The target is a tRNA ligase phosphodiesterase domain-containing protein from the Parcubacteria group.

Target sequence: MLESPKPETRQEKMEGYLAAVLDEESKALLRAQFPPKHSQEFYHHMTIAFRPSKEQYEKYAGNLDGELELNIVGYAEDDRGQAVIVETPLSENSDPHITLSCAKGTSPVYSNELIKNAKAAGTVKPVNLKIRAKVKFASFKK

Starting minibinder: QELELIFPRDLSLSELAELVLAEKKRRLRAEGIDPDEVVDIDEIFEAASINREALVELYERAPLRLKDGRVVVLRGGRVRFIDEDEEEEQ

Here is the predicted structure of the unmutated complex.
Amino acid sequence: MLESPKPETRQEKMEGYLAAVLDEESKALLRAQFPPKHSQEFYHHMTIAFRPSKEQYEKYAGNLDGELELNIVGYAEDDRGQAVIVETPLSENSDPHITLSCAKGTSPVYSNELIKNAKAAGTVKPVNLKIRAKVKFASFKK
Amino acid sequence: QELELIFPRDLSLSELAELVLAEKKRRLRAEGIDPDEVVDIDEIFEAASINREALVELYERAPLRLKDGRVVVLRGGRVRFIDEDEEEEQ
Repeated sequence: MLESPKPETRQEKMEGYLAAVLDEESKALLRAQFPPKHSQEFYHHMTIAFRPSKEQYEKYAGNLDGELELNIVGYAEDDRGQAVIVETPLSENSDPHITLSCAKGTSPVYSNELIKNAKAAGTVKPVNLKIRAKVKFASFKK
Repeated sequence: QELELIFPRDLSLSELAELVLAEKKRRLRAEGIDPDEVVDIDEIFEAASINREALVELYERAPLRLKDGRVVVLRGGRVRFIDEDEEEEQ
């Protein structure tokens, strides 16, 4: 008798997102190293996963006891934003990053394009910096 | 009746995220909800900018928590993507 998986294995998704949220020391360190150039300041988190399955949640949150060291390996800026690039396997984003600041009218979602453009143009500044964060789940319903 | 947002398939993830966030804020205002009363609305959309499906699910279905504790789901809003071959007839 063959065991067949169900034809459609639907993993239940958690209604929220996982992020690595900087502790205050790391936030201050990033702000000191890369002072804000734009009026909207963030210096807050790296997104890990959106609406994670239970398996994704366990992968990212269950193994770290809520704490994480992040390796900052790059920095990008332009007339709309500033972001640092994180080298980590602990994100579903193809370009894991932390948004630092954005110009008025620019949303932090812009950091994805900022980083893509800087990589393509070869203007990413190399960085070697370690910072600390805690993994948190932000629920849509709580 | 559902309102459809229609985009070309080659729209970048960043462009899509900005457009659906702006539209979600417009719909909140149309329902009398100040988008600034939604807890972490910009951060939620930034979190969903991981992929297109996440942005679509966020726009169409995600419950949003208000600072006063209410949870709202805006009815009527769909995202569709047009096949580039159909859209790019020269």

No experimental measurements were involved, so every structure and binding effect here is a computational prediction.

The first round changed the binder's I to H at position 50, and the variant ranked lower than the starting design, which remained the template. The isoleucine, in helix 2, had rested against target E92 and N93. With histidine, the complex could not be modelled reliably, perhaps because a polar ring replaced a branched aliphatic chain poorly.

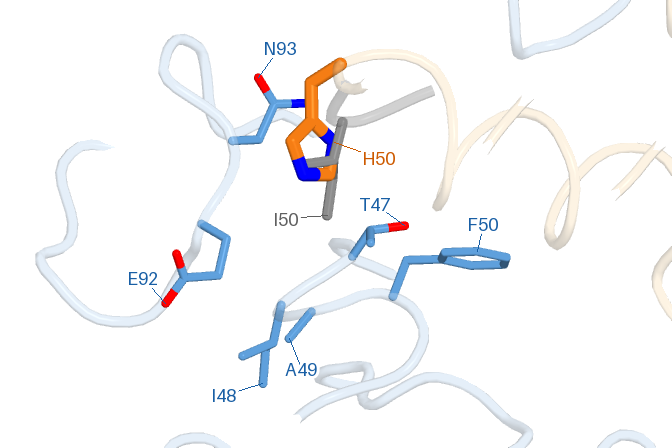
I to H at position 50 near target E92 and N93, with the old side chain gray, the new one orange and target residues blue. Only one of the repeated predictions is pictured each time, with dashes for its possible hydrogen bonds; only those that persist from model to model count as bonds in the text.

Changing E to L at position 18, in helix 1, was predicted to impair binding severely. The glutamate had formed a salt bridge with target R80, which leucine cannot do. That loss may have mattered in this background, but the variant's placement was too uncertain to tell.

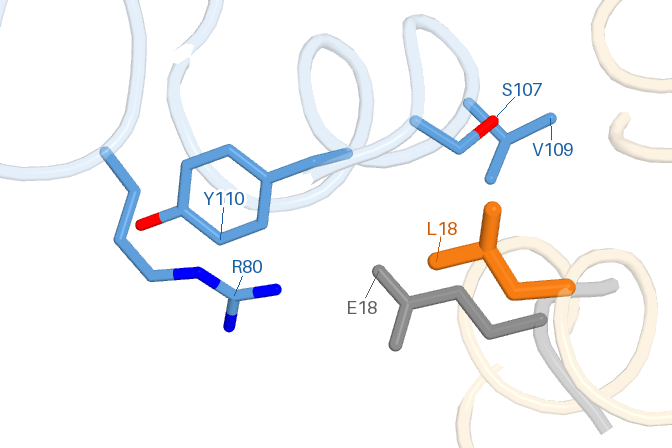
E to L at position 18, laid onto the earlier pose, near target R80 and V109.

Next came P to A at position 63, which ranked about level with the template and was not kept. This loop proline had leaned on target F140 and K141, whereas alanine only grazed F140. Binder A62 also lost touch with F140. Possibly in compensation, binder R65 hydrogen-bonded to the F140 backbone and binder I50 reached target F50.

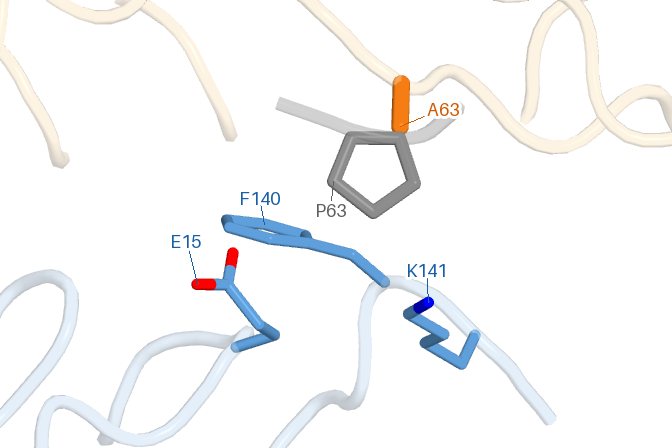
P to A at position 63, near target F140 and K141.

With A to M at position 47, the design came out far behind in the prediction. The alanine, in helix 2, had sat against target Y17. The variant had no dependable binding mode, suggesting little room for a long side chain there.

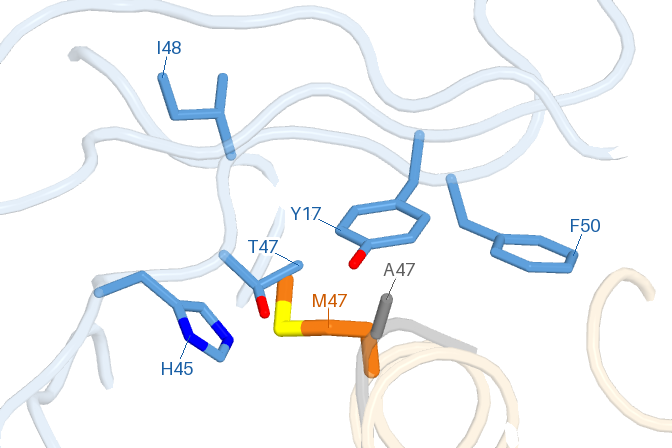
A to M at position 47, laid onto the earlier pose, near target Y17 and F50.

E to P at position 43 was expected to hurt binding badly. The glutamate had only brushed target Y17, so lost contact hardly explained why the complex became uncertain. Proline lacks a backbone NH and may have disturbed helix 2.

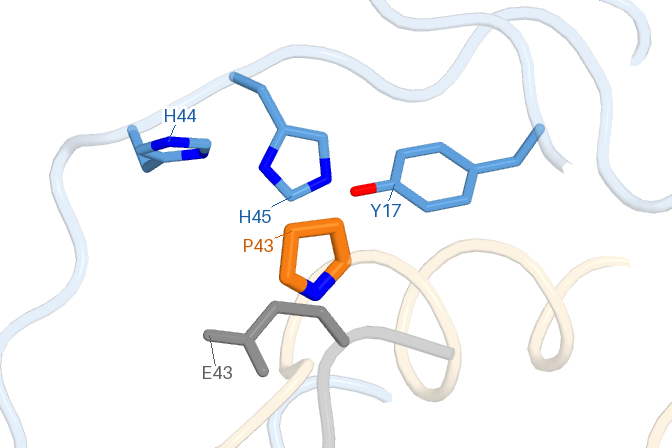
E to P at position 43, near target Y17, H44 and H45.

Round six combined E to L at position 18, A to V at position 62 and R to Y at position 65. It ranked far higher and became the template. L18 traded the salt bridge with target R80 for contact with target V109. In the loop, V62 reached target F50 and R51 as well as F140, which alanine had already touched. In strand 2, Y65 lay against target F140 and K141, giving up arginine's contact and backbone hydrogen bond with K142.

Elsewhere, binder V39 met target K142, binder D40 formed a salt bridge with it, and binder E57 paired with target K13, while binder P63 left F140. Fuller coverage of the target's phenylalanines, and one less positive charge beside its lysines, plausibly helped. No single change could be credited, and L18 had fared very poorly alone, so its effect may depend on context.

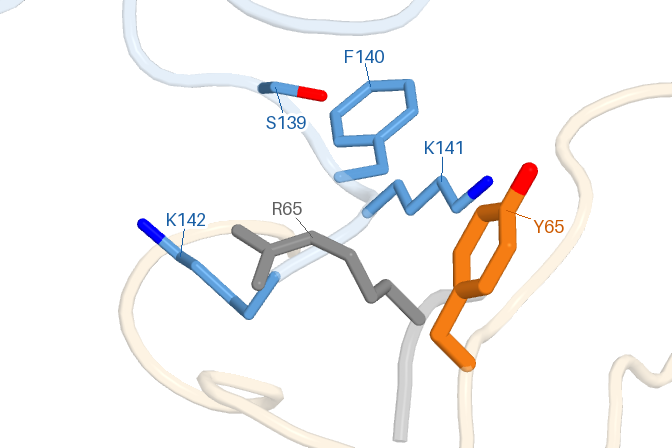
R to Y at position 65, near target F140, K141 and K142.

V to D at position 62 was far inferior by the score. Valine had nestled against target F50, R51 and F140, and aspartate gave no trustworthy complex. Even with an arginine nearby, placing a charge between aromatic rings was probably costly.

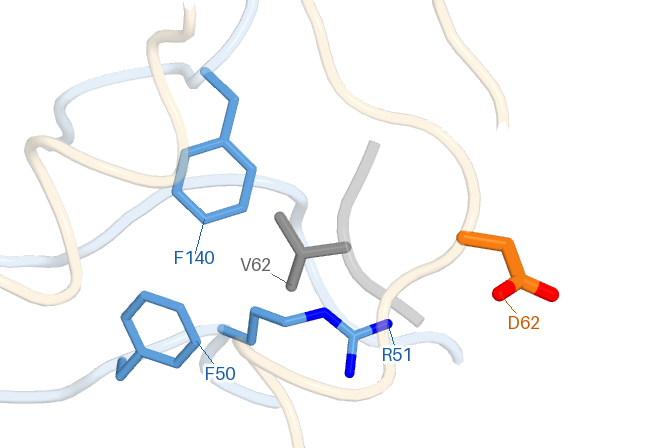
V to D at position 62, laid onto the earlier pose, near target F50, R51 and F140.

Changing A to E at position 48 ranked much lower. This helix 2 alanine had touched target F50, and the model could not place the variant with confidence. Glutamate was likely too large or too polar for that spot.

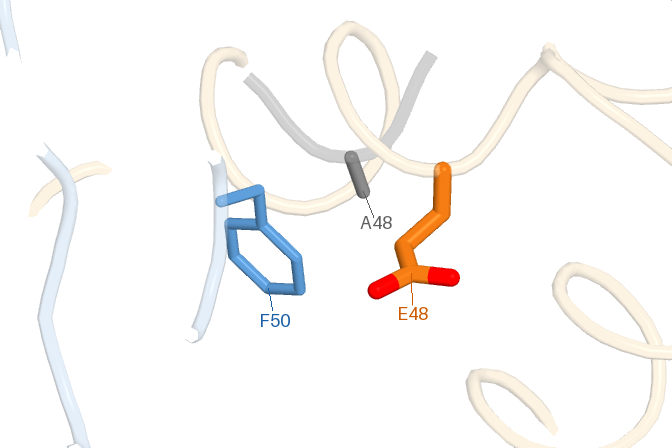
A to E at position 48, near target F50.

The following round, A to P at position 47, was predicted to impair binding greatly. Proline kept alanine's contact with target Y17 but not with F50. Binder D40 lost its salt bridge to target K142, and binder I50 left target A49. Binder R61 no longer sat near the like-charged target R51, but any relief was evidently insufficient. Proline may have distorted a closely fitted stretch of helix.

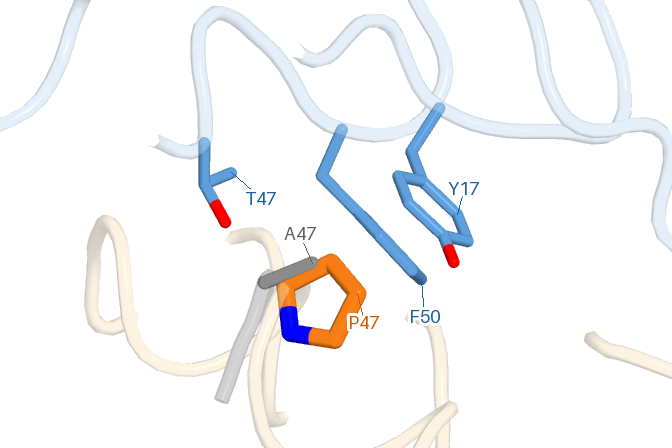
A to P at position 47, near target Y17, T47 and F50.

Together, S to N at position 14, A to I at position 47 and P to K at position 63 came out far behind in the prediction. Previously, S14 had touched target N112 and hydrogen-bonded to E113, A47 had met target Y17 and F50, and P63 had rested on target E15. No reliable complex emerged. Crowding at position 47 would fit the methionine result, though it was not isolated here.

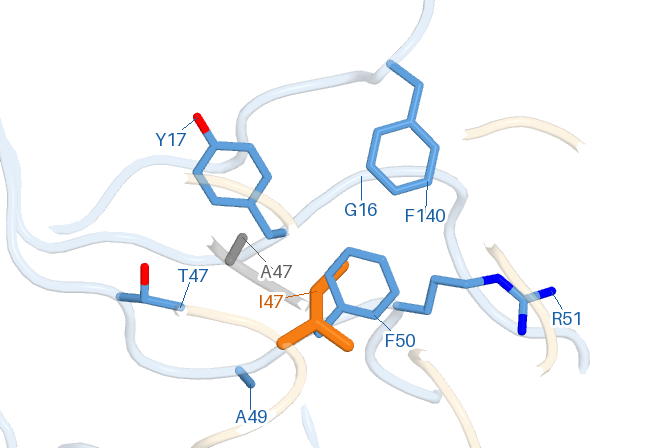
A to I at position 47, laid onto the earlier pose, near target Y17, T47 and F50.

Another round made S to V at position 14, I to F at position 44 and N to F at position 51, and ranked far lower. Valine removed the hydroxyl available to target E113. Rigid rings replaced I44, which had fitted against target F50 and F140, and N51, which had scarcely reached target E92. With the binder's placement unresolved, the cause stayed open.

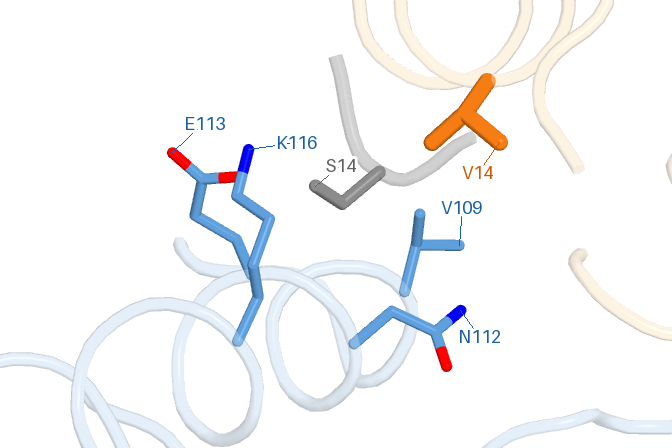
S to V at position 14, laid onto the earlier pose, near target N112 and E113.

E to P at position 46, I to N at position 50 and R to Q at position 61 were jointly expected to do serious harm to binding. E46 had hydrogen-bonded to target H45 and touched P108 and V109, while I50 had covered target T47, I48, A49, E92 and N93. The new complex was uncertain. A helix proline and lost nonpolar surface may have outweighed any benefit of removing R61's charge beside target R51.

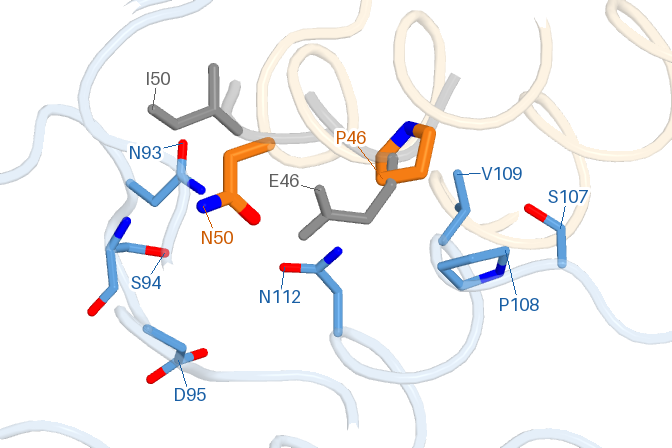
I to N at position 50 and E to P at position 46, near target N93, P108 and V109.

L to F at position 58, in helix 3, was predicted to improve binding, and this variant became the template. Both residues lay against target F50. Since the partner was unchanged, the gain presumably came from a better fit, with one aromatic ring meeting another.

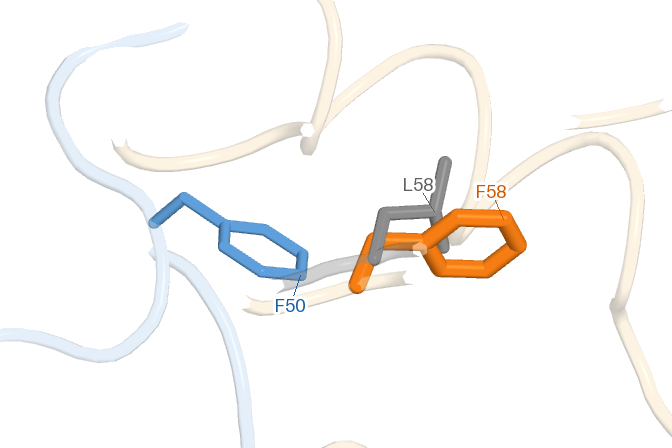
L to F at position 58, near target F50.

The combination of L to E at position 13, I to L at position 50 and A to V at position 54 was far inferior by the score. L13 had rested on target N112, but glutamate merely skimmed target S94. L50 retained target T47, E92 and N93, exchanging I48 for A49 and F50. V54 touched target F50 as alanine had, and binder P63 lost target E15. Many contacts survived, so the size of the drop was not clearly explained.

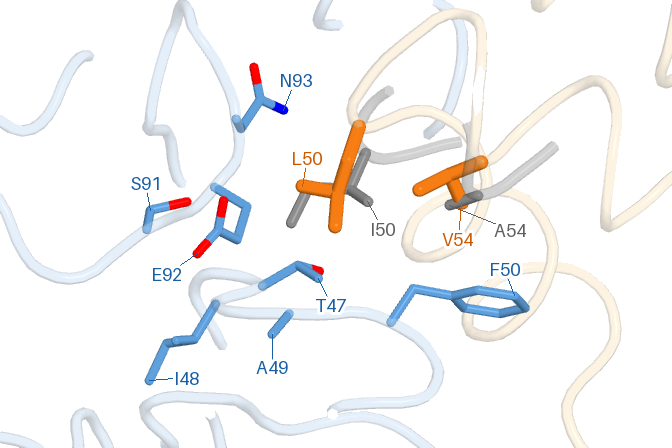
I to L at position 50 and A to V at position 54, near target F50, E92 and N93.

D to Q at position 40, I to N at position 50 and V to L at position 62 ranked far below the template. Glutamine removed the charge paired with target K142, asparagine put a polar group where isoleucine had met target T47, I48, E92 and N93, and leucine added bulk beside target F50 and F140. Any of these could have contributed to the poorly defined complex.

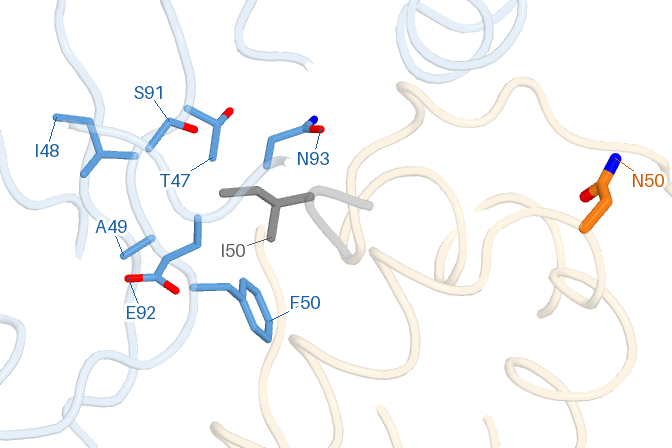
I to N at position 50, laid onto the earlier pose, near target T47, I48, E92 and N93.

Changing E to D at position 57 left the ranking essentially unchanged, and the template stayed. Glutamate in helix 3 had formed salt bridges with target K13 and R51. The shorter aspartate kept the R51 bridge and lay against F50 and R51, apparently an even trade.

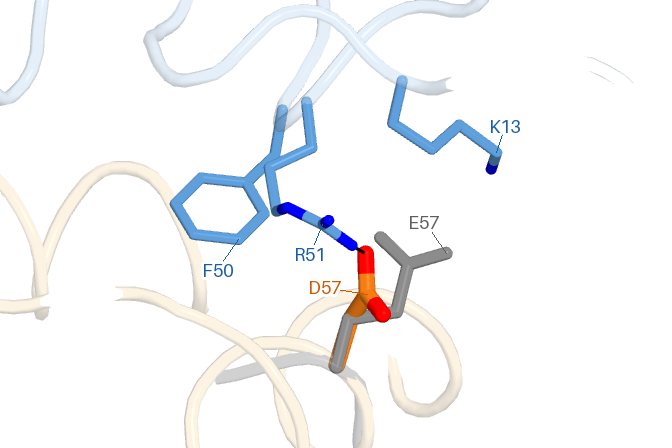
E to D at position 57, near target K13, F50 and R51.

With D to E at position 40, I to Y at position 44 and A to W at position 54, the prediction put the design far behind. The model found no convincing arrangement. Glutamate preserved the charge that had paired with target K142, so the likelier problem was the large rings replacing I44 and A54, both already against target F50.

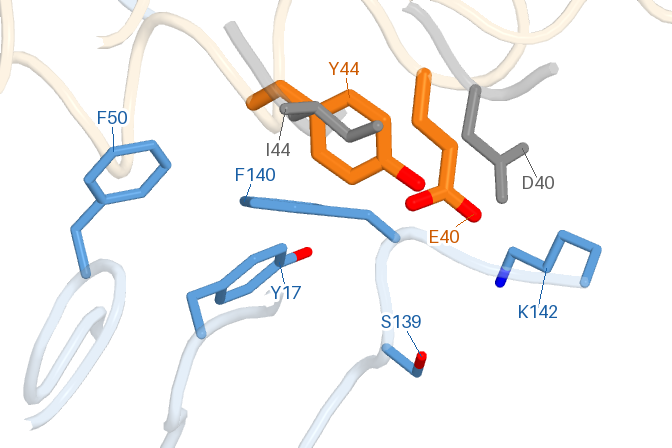
I to Y at position 44 and D to E at position 40, near target F50, F140 and K142.

S to K at position 12, D to W at position 40 and F to Y at position 45 were together predicted to impair binding sharply. The binder moved on the target. K12 formed a salt bridge with target E113, which serine had hardly touched, and binder S14 gained a hydrogen bond to it. Y45 kept phenylalanine's contact with target V109, while W40 lay against target K142 without the former salt bridge. The new polar contacts apparently could not offset that loss or the displacement.

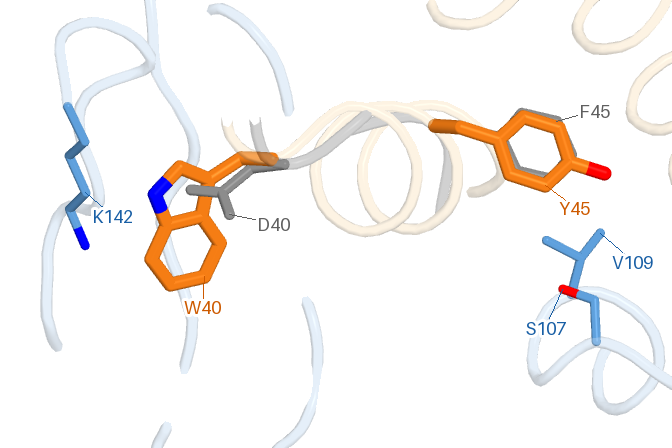
F to Y at position 45 and D to W at position 40, near target V109 and K142.

E to K at position 46, A to M at position 47 and N to H at position 51 ranked much lower. The binder settled differently, with M47 touching target P108 instead of Y17 and F50. K46 lost glutamate's contact with P108, and neither it nor H51 engaged the target consistently, though N51 had only skimmed target E92. Binder S14 also lost its packing with target E113. The displacement again suggested that position 47 lacked room.

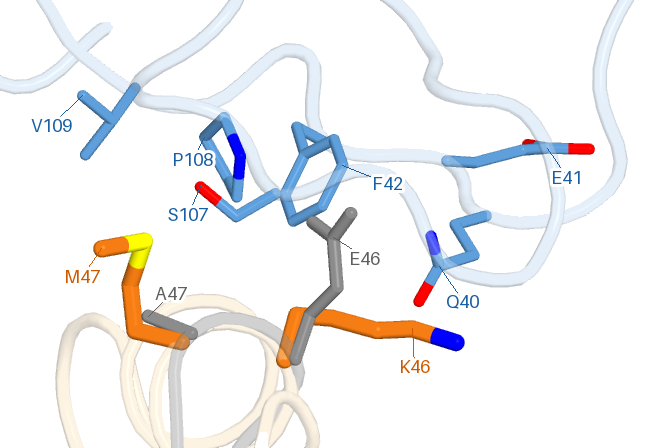
A to M at position 47 and E to K at position 46, with the old binder laid onto the new pose, near target S107, P108 and V109.

The best design overall came from round thirteen and carried L18, F58, V62 and Y65. It ranked far higher than the start, with a confidently predicted interface.

Final sequence: QELELIFPRDLSLSELALLVLAEKKRRLRAEGIDPDEVVDIDEIFEAASINREALVEFYERVPLYLKDGRVVVLRGGRVRFIDEDEEEEQ

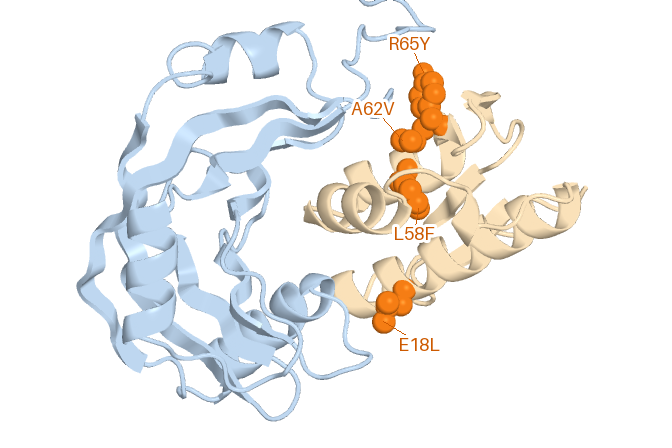
The final complex, with the target pale blue, the binder pale orange and side chains differing from the start as orange spheres.

The predictions favored a closely fitted nonpolar surface around target F50 and F140, supplied by binder I44, A47, A48, A54, F58 and V62, with Y65 against target F140 and K141. Phenylalanine at binder position 58 was the only gain isolated to one change. Alanine was preferred at binder positions 47 and 48, and isoleucine at 50, beside target E92 and N93.

Around that core, the favored design placed binder D40 by target K142 and an acid at 57, either E or D, by target R51. Binder L13 and S14 met target N112 and E113, and binder F45 and E46 met target V109 and P108, though none of these was varied alone. The predictions argued against proline at binder positions 43 and 47, bulk at 47, and acids at 48 or 62. Large rings at 44 or 54 and loss of the charge at 40 also looked unfavorable, but only in combined changes.